User: The target is a DUF6291 domain-containing protein, possibly just one domain of it. What site does my nanobody face?

Target: MPEIKEKHPSWFKLKIERRQLIKQLPPETAVNVLLACWEYLETCEIPDTLQLLEKIAFSAFFPDMEEAWQRYEQRVNAKRNKSVDIDR

Starting nanobody: QVQLVESGGGMVQPGGSLRLSCAASGFTFSDYRMSWVRRAPGKGPEWVSYINSNGSIELYADSVKGRFTISRDNAKNTLYLQMNSLKPEDTALYYCARAPPGRPTYDYWGQGTQVTVSS

Backbone model:
């Protein structure tokens, strides 16, 4: 049985300084990059099918994905620390 | 016992080159995605570069693209960062960090190796 757990962020910030990058990409490339961002958010994996231009563009969003994961992990750890504090 | 030991830092002039190494032990290095992260004086951590477990995907921060090259040698359990055309703004303490399989957040860092770029 697959264990479905909500163990990932549900969103990331699409910062305004990314607008010029998106505008310069072919539309299909931009979509593939955004889909790769959401796949990374969900699975922690970068698709191995990304082409060179897509990988370059994805690199600009990689810190944003890492930030989303860090915020998620901090929230989960705060819940654990609250439970431990009760036991203290 | 997991260890990550960075080395290869030093003082260089602008335009110079350095090669950083990160020796890994105590875990199956080839299963882990790796990153270089740096911390400049008075600043928080800044992601520099990423490499997946088999080395087929390499990512770079915009500030280092074209100048830095990440690589790994899974047979030697070693991660590398070749840094060319160094600038004063590259001055920082450089850490290698591992990300465990199935999790994106880094669970272990080394002590770091200092890179200082100044004239």
């Amino acid at each position: 049985m697959p264990e479905i757990k909500e163990k990932h962020p549900s969103w990331f910030k699409l910062k305004i300084e990314r607008r010029q990058l998106i505008k310069q990409l072919p539309p299909e490339t931009a979509v593939n990059v955004l889909l790769a961002c959401w796949e990374y958010l969900e699975t922690c994996e970068i698709p191995d099918t990304l082409q060179l231009l897509e990988k370059i563009a994805f690199s600009a969003f990689f810190p944003d994905m890492e930030e989303a994961w860090q915020r998620y992990e901090q929230r989960v750890n705060a819940k654990r620390n609250k439970s431990v504090d009760i036991d203290r | 016992q997991v260890q990550l030991v960075e080395s290869g830092g030093g003082m260089v002039q602008p335009g110079g080159s350095l090669r950083l190494s990160c020796a890994a032990s105590g875990f199956t290095f080839s299963d882990y995605r790796m990153s270089w992260v740096r911390r400049a004086p008075g600043k928080g951590p800044e992601w520099v570069s990423y490499i997946n477990s088999n080395g087929s995907i390499e990512l770079y921060a915009d500030s280092v693209k074209g100048r830095f090259t990440i690589s790994r040698d899974n047979a030697k359990n070693t991660l590398y960062l070749q840094m060319n055309s160094l600038k004063p703004e590259d001055t920082a303490l450089y850490y290698c960090a591992r990300a465990p399989p199935g999790r994106p957040t880094y669970d272990y860092w080394g002590q770091g190796t200092q890179v200082t770029v100044s004239s």

Model: The site spans helices and loops, mixing hydrophobic residues such as Ile46, Phe62 and Trp69 with acidic Asp48, Glu66 and Glu73. Numbering runs sequentially along each chain, not by an antibody scheme. All structures and binding outcomes here come from computation, not experiment.

User: In CDR2, Ile57 touches target Ile46 and Asp48, and Leu59 touches target Ile46, Phe58 and Phe62. What does I57L/L59T do?

Model: The modelled interaction gets much weaker, with no reliable pose. Small, polar threonine may cover that hydrophobic patch poorly, though either mutation could be responsible.

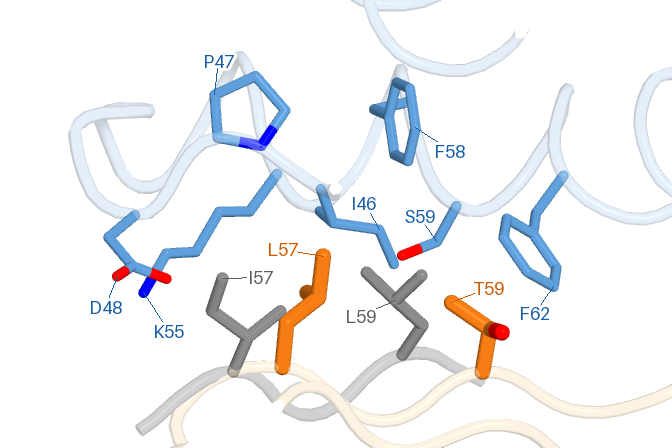
I57L/L59T near target Ile46, Asp48, Phe58 and Phe62, with old side chains gray, new ones orange and target residues blue. These views use one predicted model apiece and draw its polar contacts as dashes; some don't hold up in repeat predictions, and the text doesn't count them.

User: And Y50M/I57N? Tyr50, also in CDR2, rests against target Ile46 and Phe62.

Model: This pair is computed to be unfavorable, and its placement is uncertain. Losing a ring and adding a polar amide could both erode packing around target Ile46.

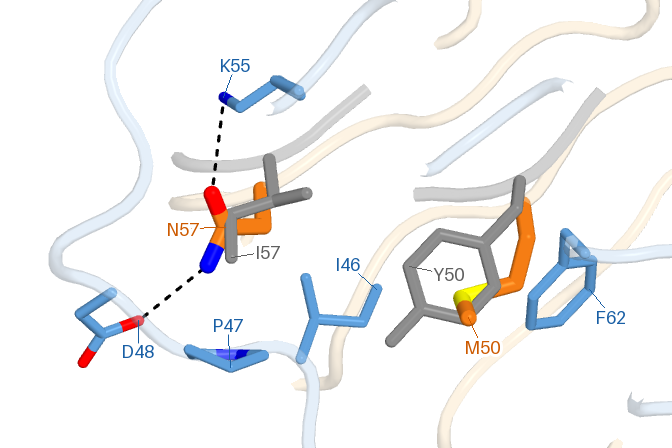
Y50M/I57N beside target Ile46, Asp48 and Phe62.

User: Pro104 in CDR3 lies against target Tyr40, Cys44 and Trp69. What about P104E?

Model: The modelled interaction weakens. No dependable pose emerges, but a charged side chain probably suits this largely aromatic surface poorly.

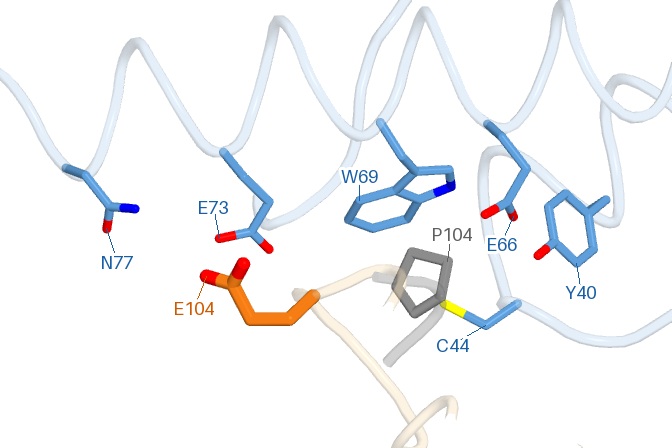
P104E overlaid on the earlier pose, near target Tyr40, Cys44 and Trp69.

User: What if L59G removes the side chain facing target Ile46, Phe58 and Phe62?

Model: That is computed to be highly unfavorable, leaving no trustworthy pose. As a lone mutation, it suggests that leucine's packing matters, although glycine may also loosen the backbone.

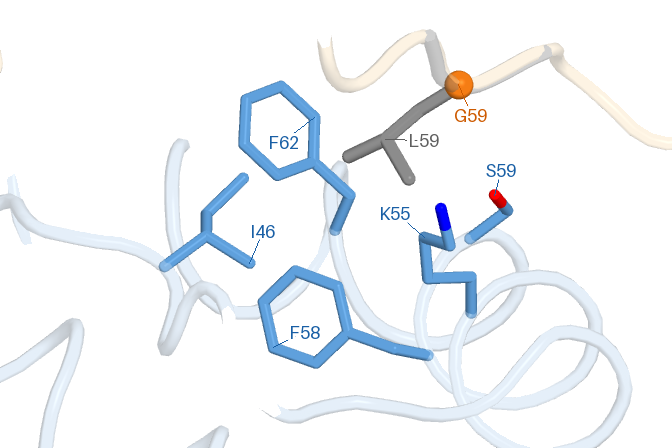
L59G overlaid on the earlier pose, near target Ile46, Phe58 and Phe62.

User: How about I57V/P104A, trimming the residues that meet target Ile46 and Asp48, and Tyr40, Cys44 and Trp69?

Model: The modelled interaction gets stronger, making this the best design so far and the base for what follows. Val57 keeps both partners, while Ala104 keeps target Tyr40 and Trp69. Binder Thr105 gains packing against target Gln70, and binder Tyr106 against Glu66. Removing proline may let CDR3 settle closer, but neither mutation is tested alone.

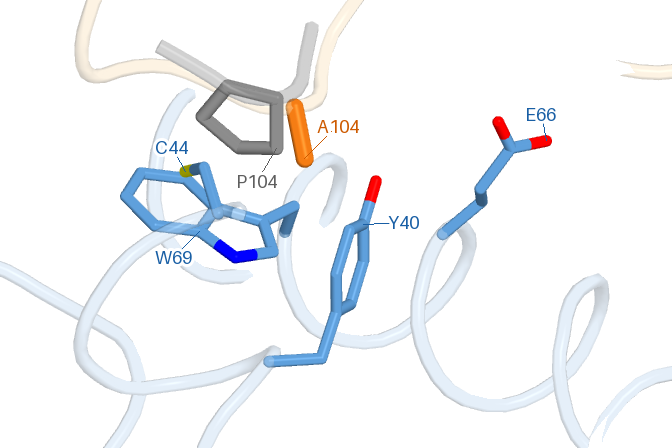
P104A among target Tyr40, Cys44, Glu66 and Trp69.

User: What does Y50R do to the contact with target Ile46 and Phe62?

Model: It makes the modelled interaction far weaker, and no clear pose remains. Arginine probably brings charge where a ring covered nonpolar surface.

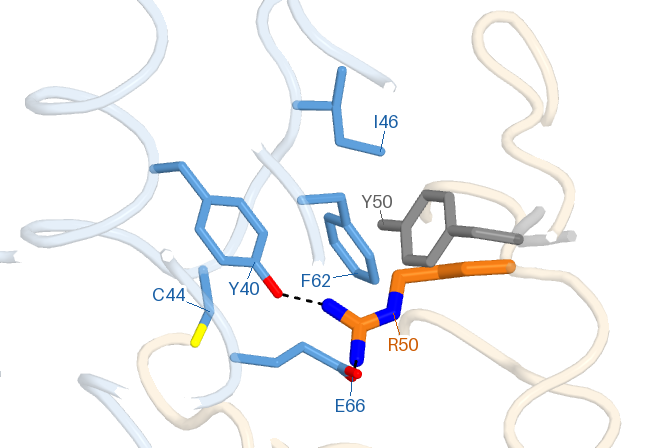
Y50R facing target Ile46 and Phe62.

User: Ala104 touches target Tyr40 and Trp69, and its neighbor Thr105 touches target Trp69, Gln70 and Glu73. What about A104V/T105P?

Model: The mutant is computed to be very unfavorable and cannot be placed reliably. Valine might crowd the aromatics, or proline might distort CDR3.

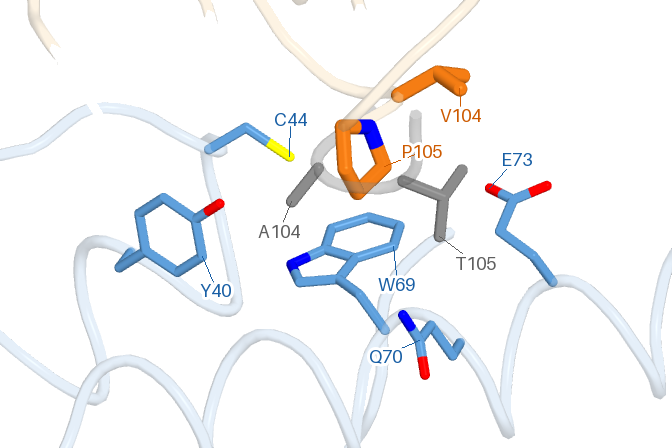
A104V/T105P near target Tyr40, Trp69, Gln70 and Glu73.

User: Ser35 in CDR1 grazes target Glu66, while Leu59 now meets target Ile46, Lys55, Phe58 and Phe62. How does S35R/L59F fare?

Model: The modelled interaction weakens sharply, with no convincing pose. Both replacements are bulkier, so crowding at either position is plausible.

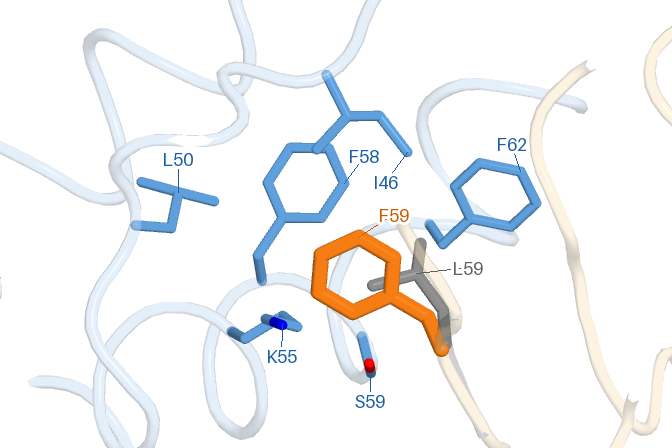
L59F overlaid on the earlier pose, near target Ile46, Lys55, Phe58 and Phe62.

User: And V57S, where valine sits against target Ile46 and Asp48?

Model: It is computed to be unfavorable. Ser57 only brushes target Ile46 and Lys55. Binder Leu59 gains contact with target Ser59, and framework Lys65 hydrogen-bonds to that serine while losing its packing on target Ile56. These gains apparently do not replace valine's nonpolar contact.

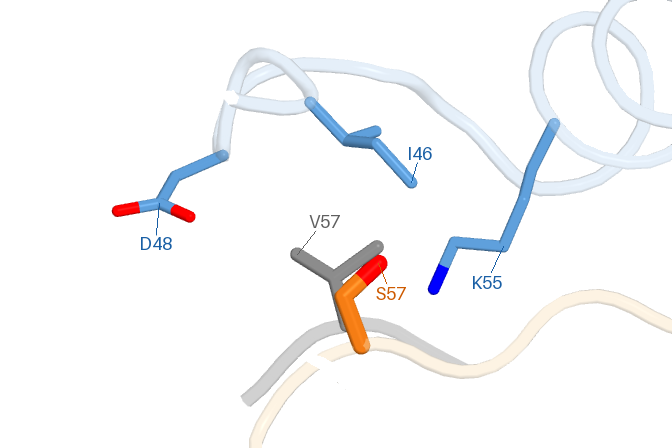
V57S beside target Ile46, Asp48 and Lys55.

User: Y50F/L59S changes two residues that share target Ile46 and Phe62. What happens?

Model: A much weaker modelled interaction results, without a reliable pose. That fits the other mutants that shrink Leu59, but the effect of losing Tyr50's hydroxyl cannot be separated out.

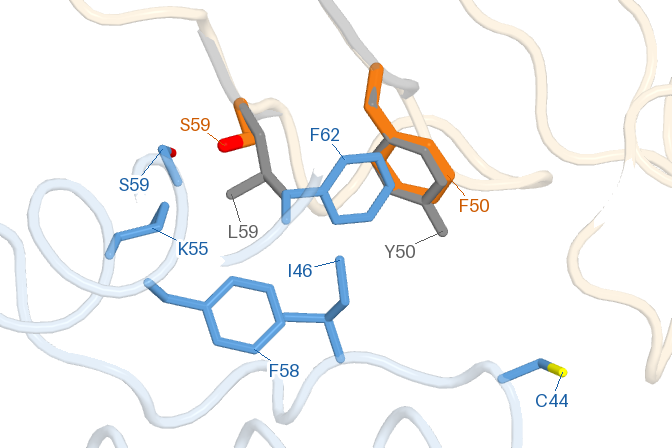
Y50F/L59S overlaid on the earlier pose, near target Ile46, Phe58 and Phe62.

User: Tyr106 in CDR3 packs against target Glu66 and hydrogen-bonds to it. What about Y50H/Y106L, which also changes the ring on target Ile46 and Phe62?

Model: The modelled interaction gets weaker. His50 retains only Phe62, Leu106 hardly reaches Glu66, and binder Thr105 loses target Gln70. Both reduced packing and the missing hydrogen bond may contribute.

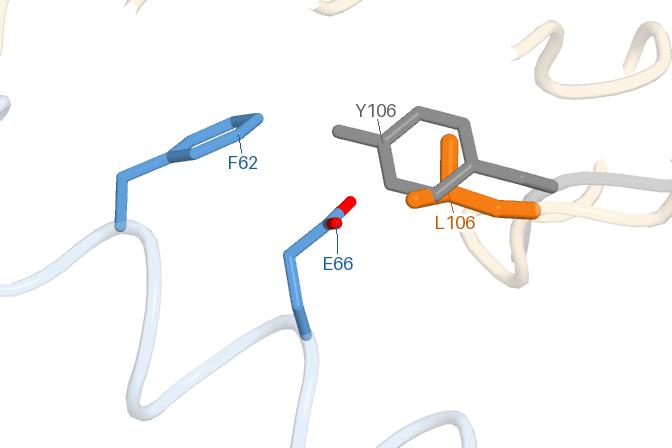
Y106L near target Phe62 and Glu66.

User: In CDR3, Ala99 has no consistent target contact, and Gly102 skims target Cys44 and Trp69. What does A99R/G102R do?

Model: It is computed to be unfavorable. Arg99 forms a salt bridge with target Glu66, while Arg102 lies against Trp69 and hydrogen-bonds to the backbone of target Lys7, Glu42 and Thr43. The pose shifts: binder Ala104 meets Glu66, and the backbones of Ala104 and Thr105 bond to target Glu73. However, binder Arg103 loses its salt bridge to Glu73, Ala104 leaves target Tyr40, and Thr105 leaves Gln70. The new polar contacts may not repay that disruption.

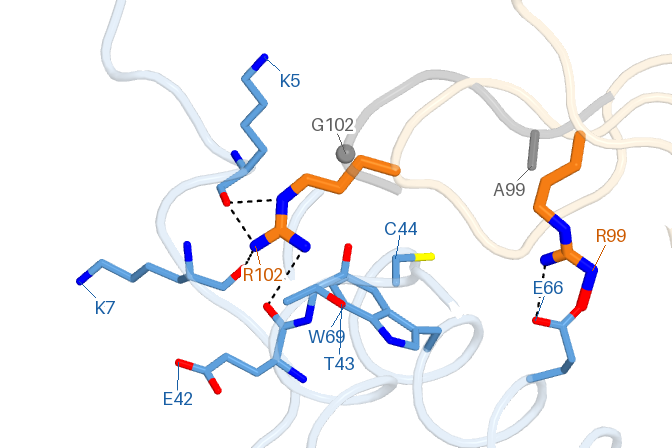
A99R/G102R with target Lys7, Glu42, Thr43, Glu66 and Trp69.

User: And G102R/T105R, changing that glycine and the threonine on target Trp69, Gln70 and Glu73?

Model: The modelled interaction becomes far weaker, and the pose is unresolved. Two long, charged side chains may be hard to accommodate here.

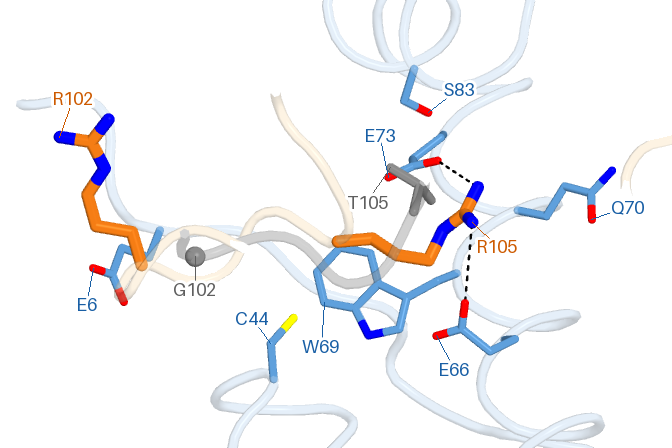
G102R/T105R near target Cys44, Trp69, Gln70 and Glu73.

User: What about T105K alone, at that same threonine?

Model: This is computed to be strongly unfavorable, with no credible pose. Although target Glu73 offers an opposite charge, threonine's compact fit seems to matter more.

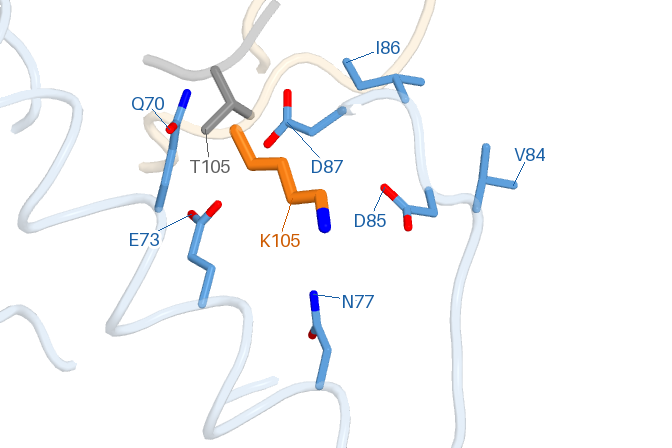
T105K near target Gln70, Glu73 and Asn77.

User: What does A99Y do, given that the alanine lacks a steady partner?

Model: The modelled interaction gets much stronger, and this becomes the best design so far. Tyr99 packs against target Glu66 and hydrogen-bonds to it, while binder Tyr106 loses its packing there but keeps its hydrogen bond. Tyrosine probably fills unused space and brings a hydroxyl within reach of the carboxylate.

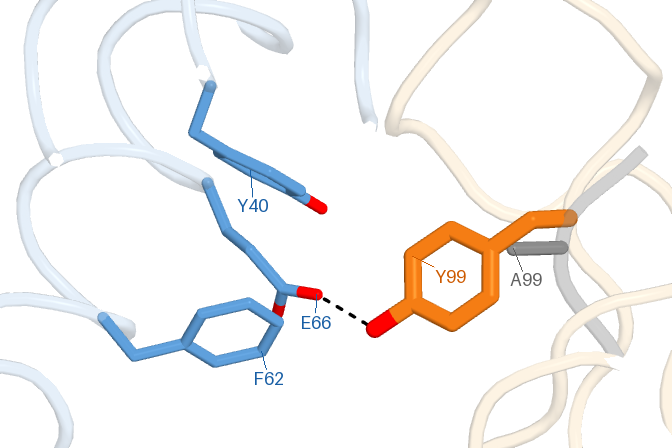
A99Y with target Tyr40, Phe62 and Glu66.

User: And Y99H, putting a different ring against target Glu66?

Model: That is computed to be very unfavorable. His99 makes only glancing contact with target Tyr40, Phe62 and Glu66. Binder Arg33 gains packing on target Cys44, but Tyr106 loses its hydrogen bond to Glu66. Histidine is probably too short to stand in for tyrosine.

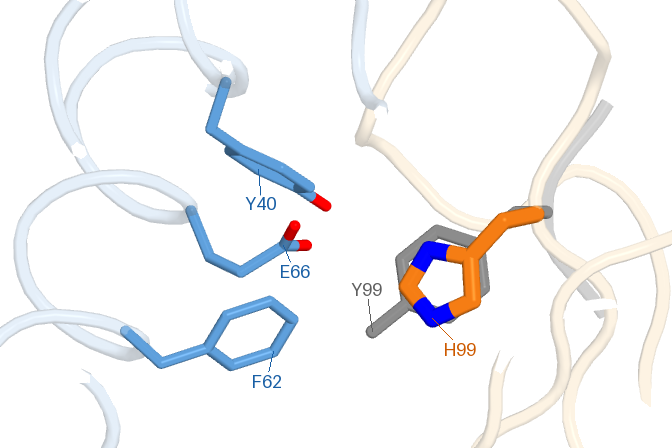
Y99H with target Tyr40, Phe62 and Glu66.

User: Which design is best overall?

Model: The one carrying I57V/A99Y/P104A. Its modelled interaction is much stronger than the starting design's, and its interface is predicted with confidence.

Final nanobody: QVQLVESGGGMVQPGGSLRLSCAASGFTFSDYRMSWVRRAPGKGPEWVSYINSNGSVELYADSVKGRFTISRDNAKNTLYLQMNSLKPEDTALYYCARYPPGRATYDYWGQGTQVTVSS

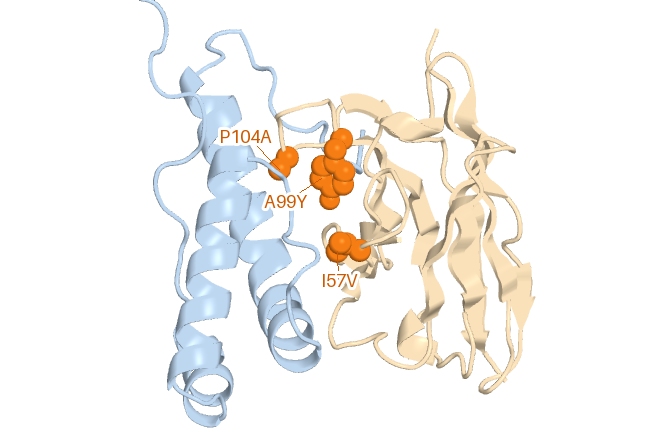
The whole final complex, with the target pale blue, the binder pale orange and the I57V/A99Y/P104A side chains as orange spheres.

User: So what does this target want from a binder?

Model: The predictions favor hydrophobic cover for target Ile46, Phe58 and Phe62, supplied in CDR2 by aromatic Tyr50 and aliphatic Val57 and Leu59. In CDR3, they favor Tyr99 and Tyr106 donating hydrogen bonds to target Glu66, compact Ala104 and Thr105 against target Trp69, and Arg103 pairing with target Glu73.

Other modelled contacts are untested by mutation. Binder Arg33 bonds to the backbone of target Cys44, and framework Trp47 meets target Phe62 and Pro63. Framework Val37 and Tyr95 touch target Ile86, while binder Arg39 pairs with target Asp87.

The predictions argue against small polar residues at binder positions 57 and 59, glycine at 59, histidine at 99, and long charged side chains at 50, 104 or 105. Despite the site's acidic residues, every mutant that adds arginine or lysine is computed to be unfavorable, so close fit and well-placed hydrogen bonds appear more useful than extra positive charge.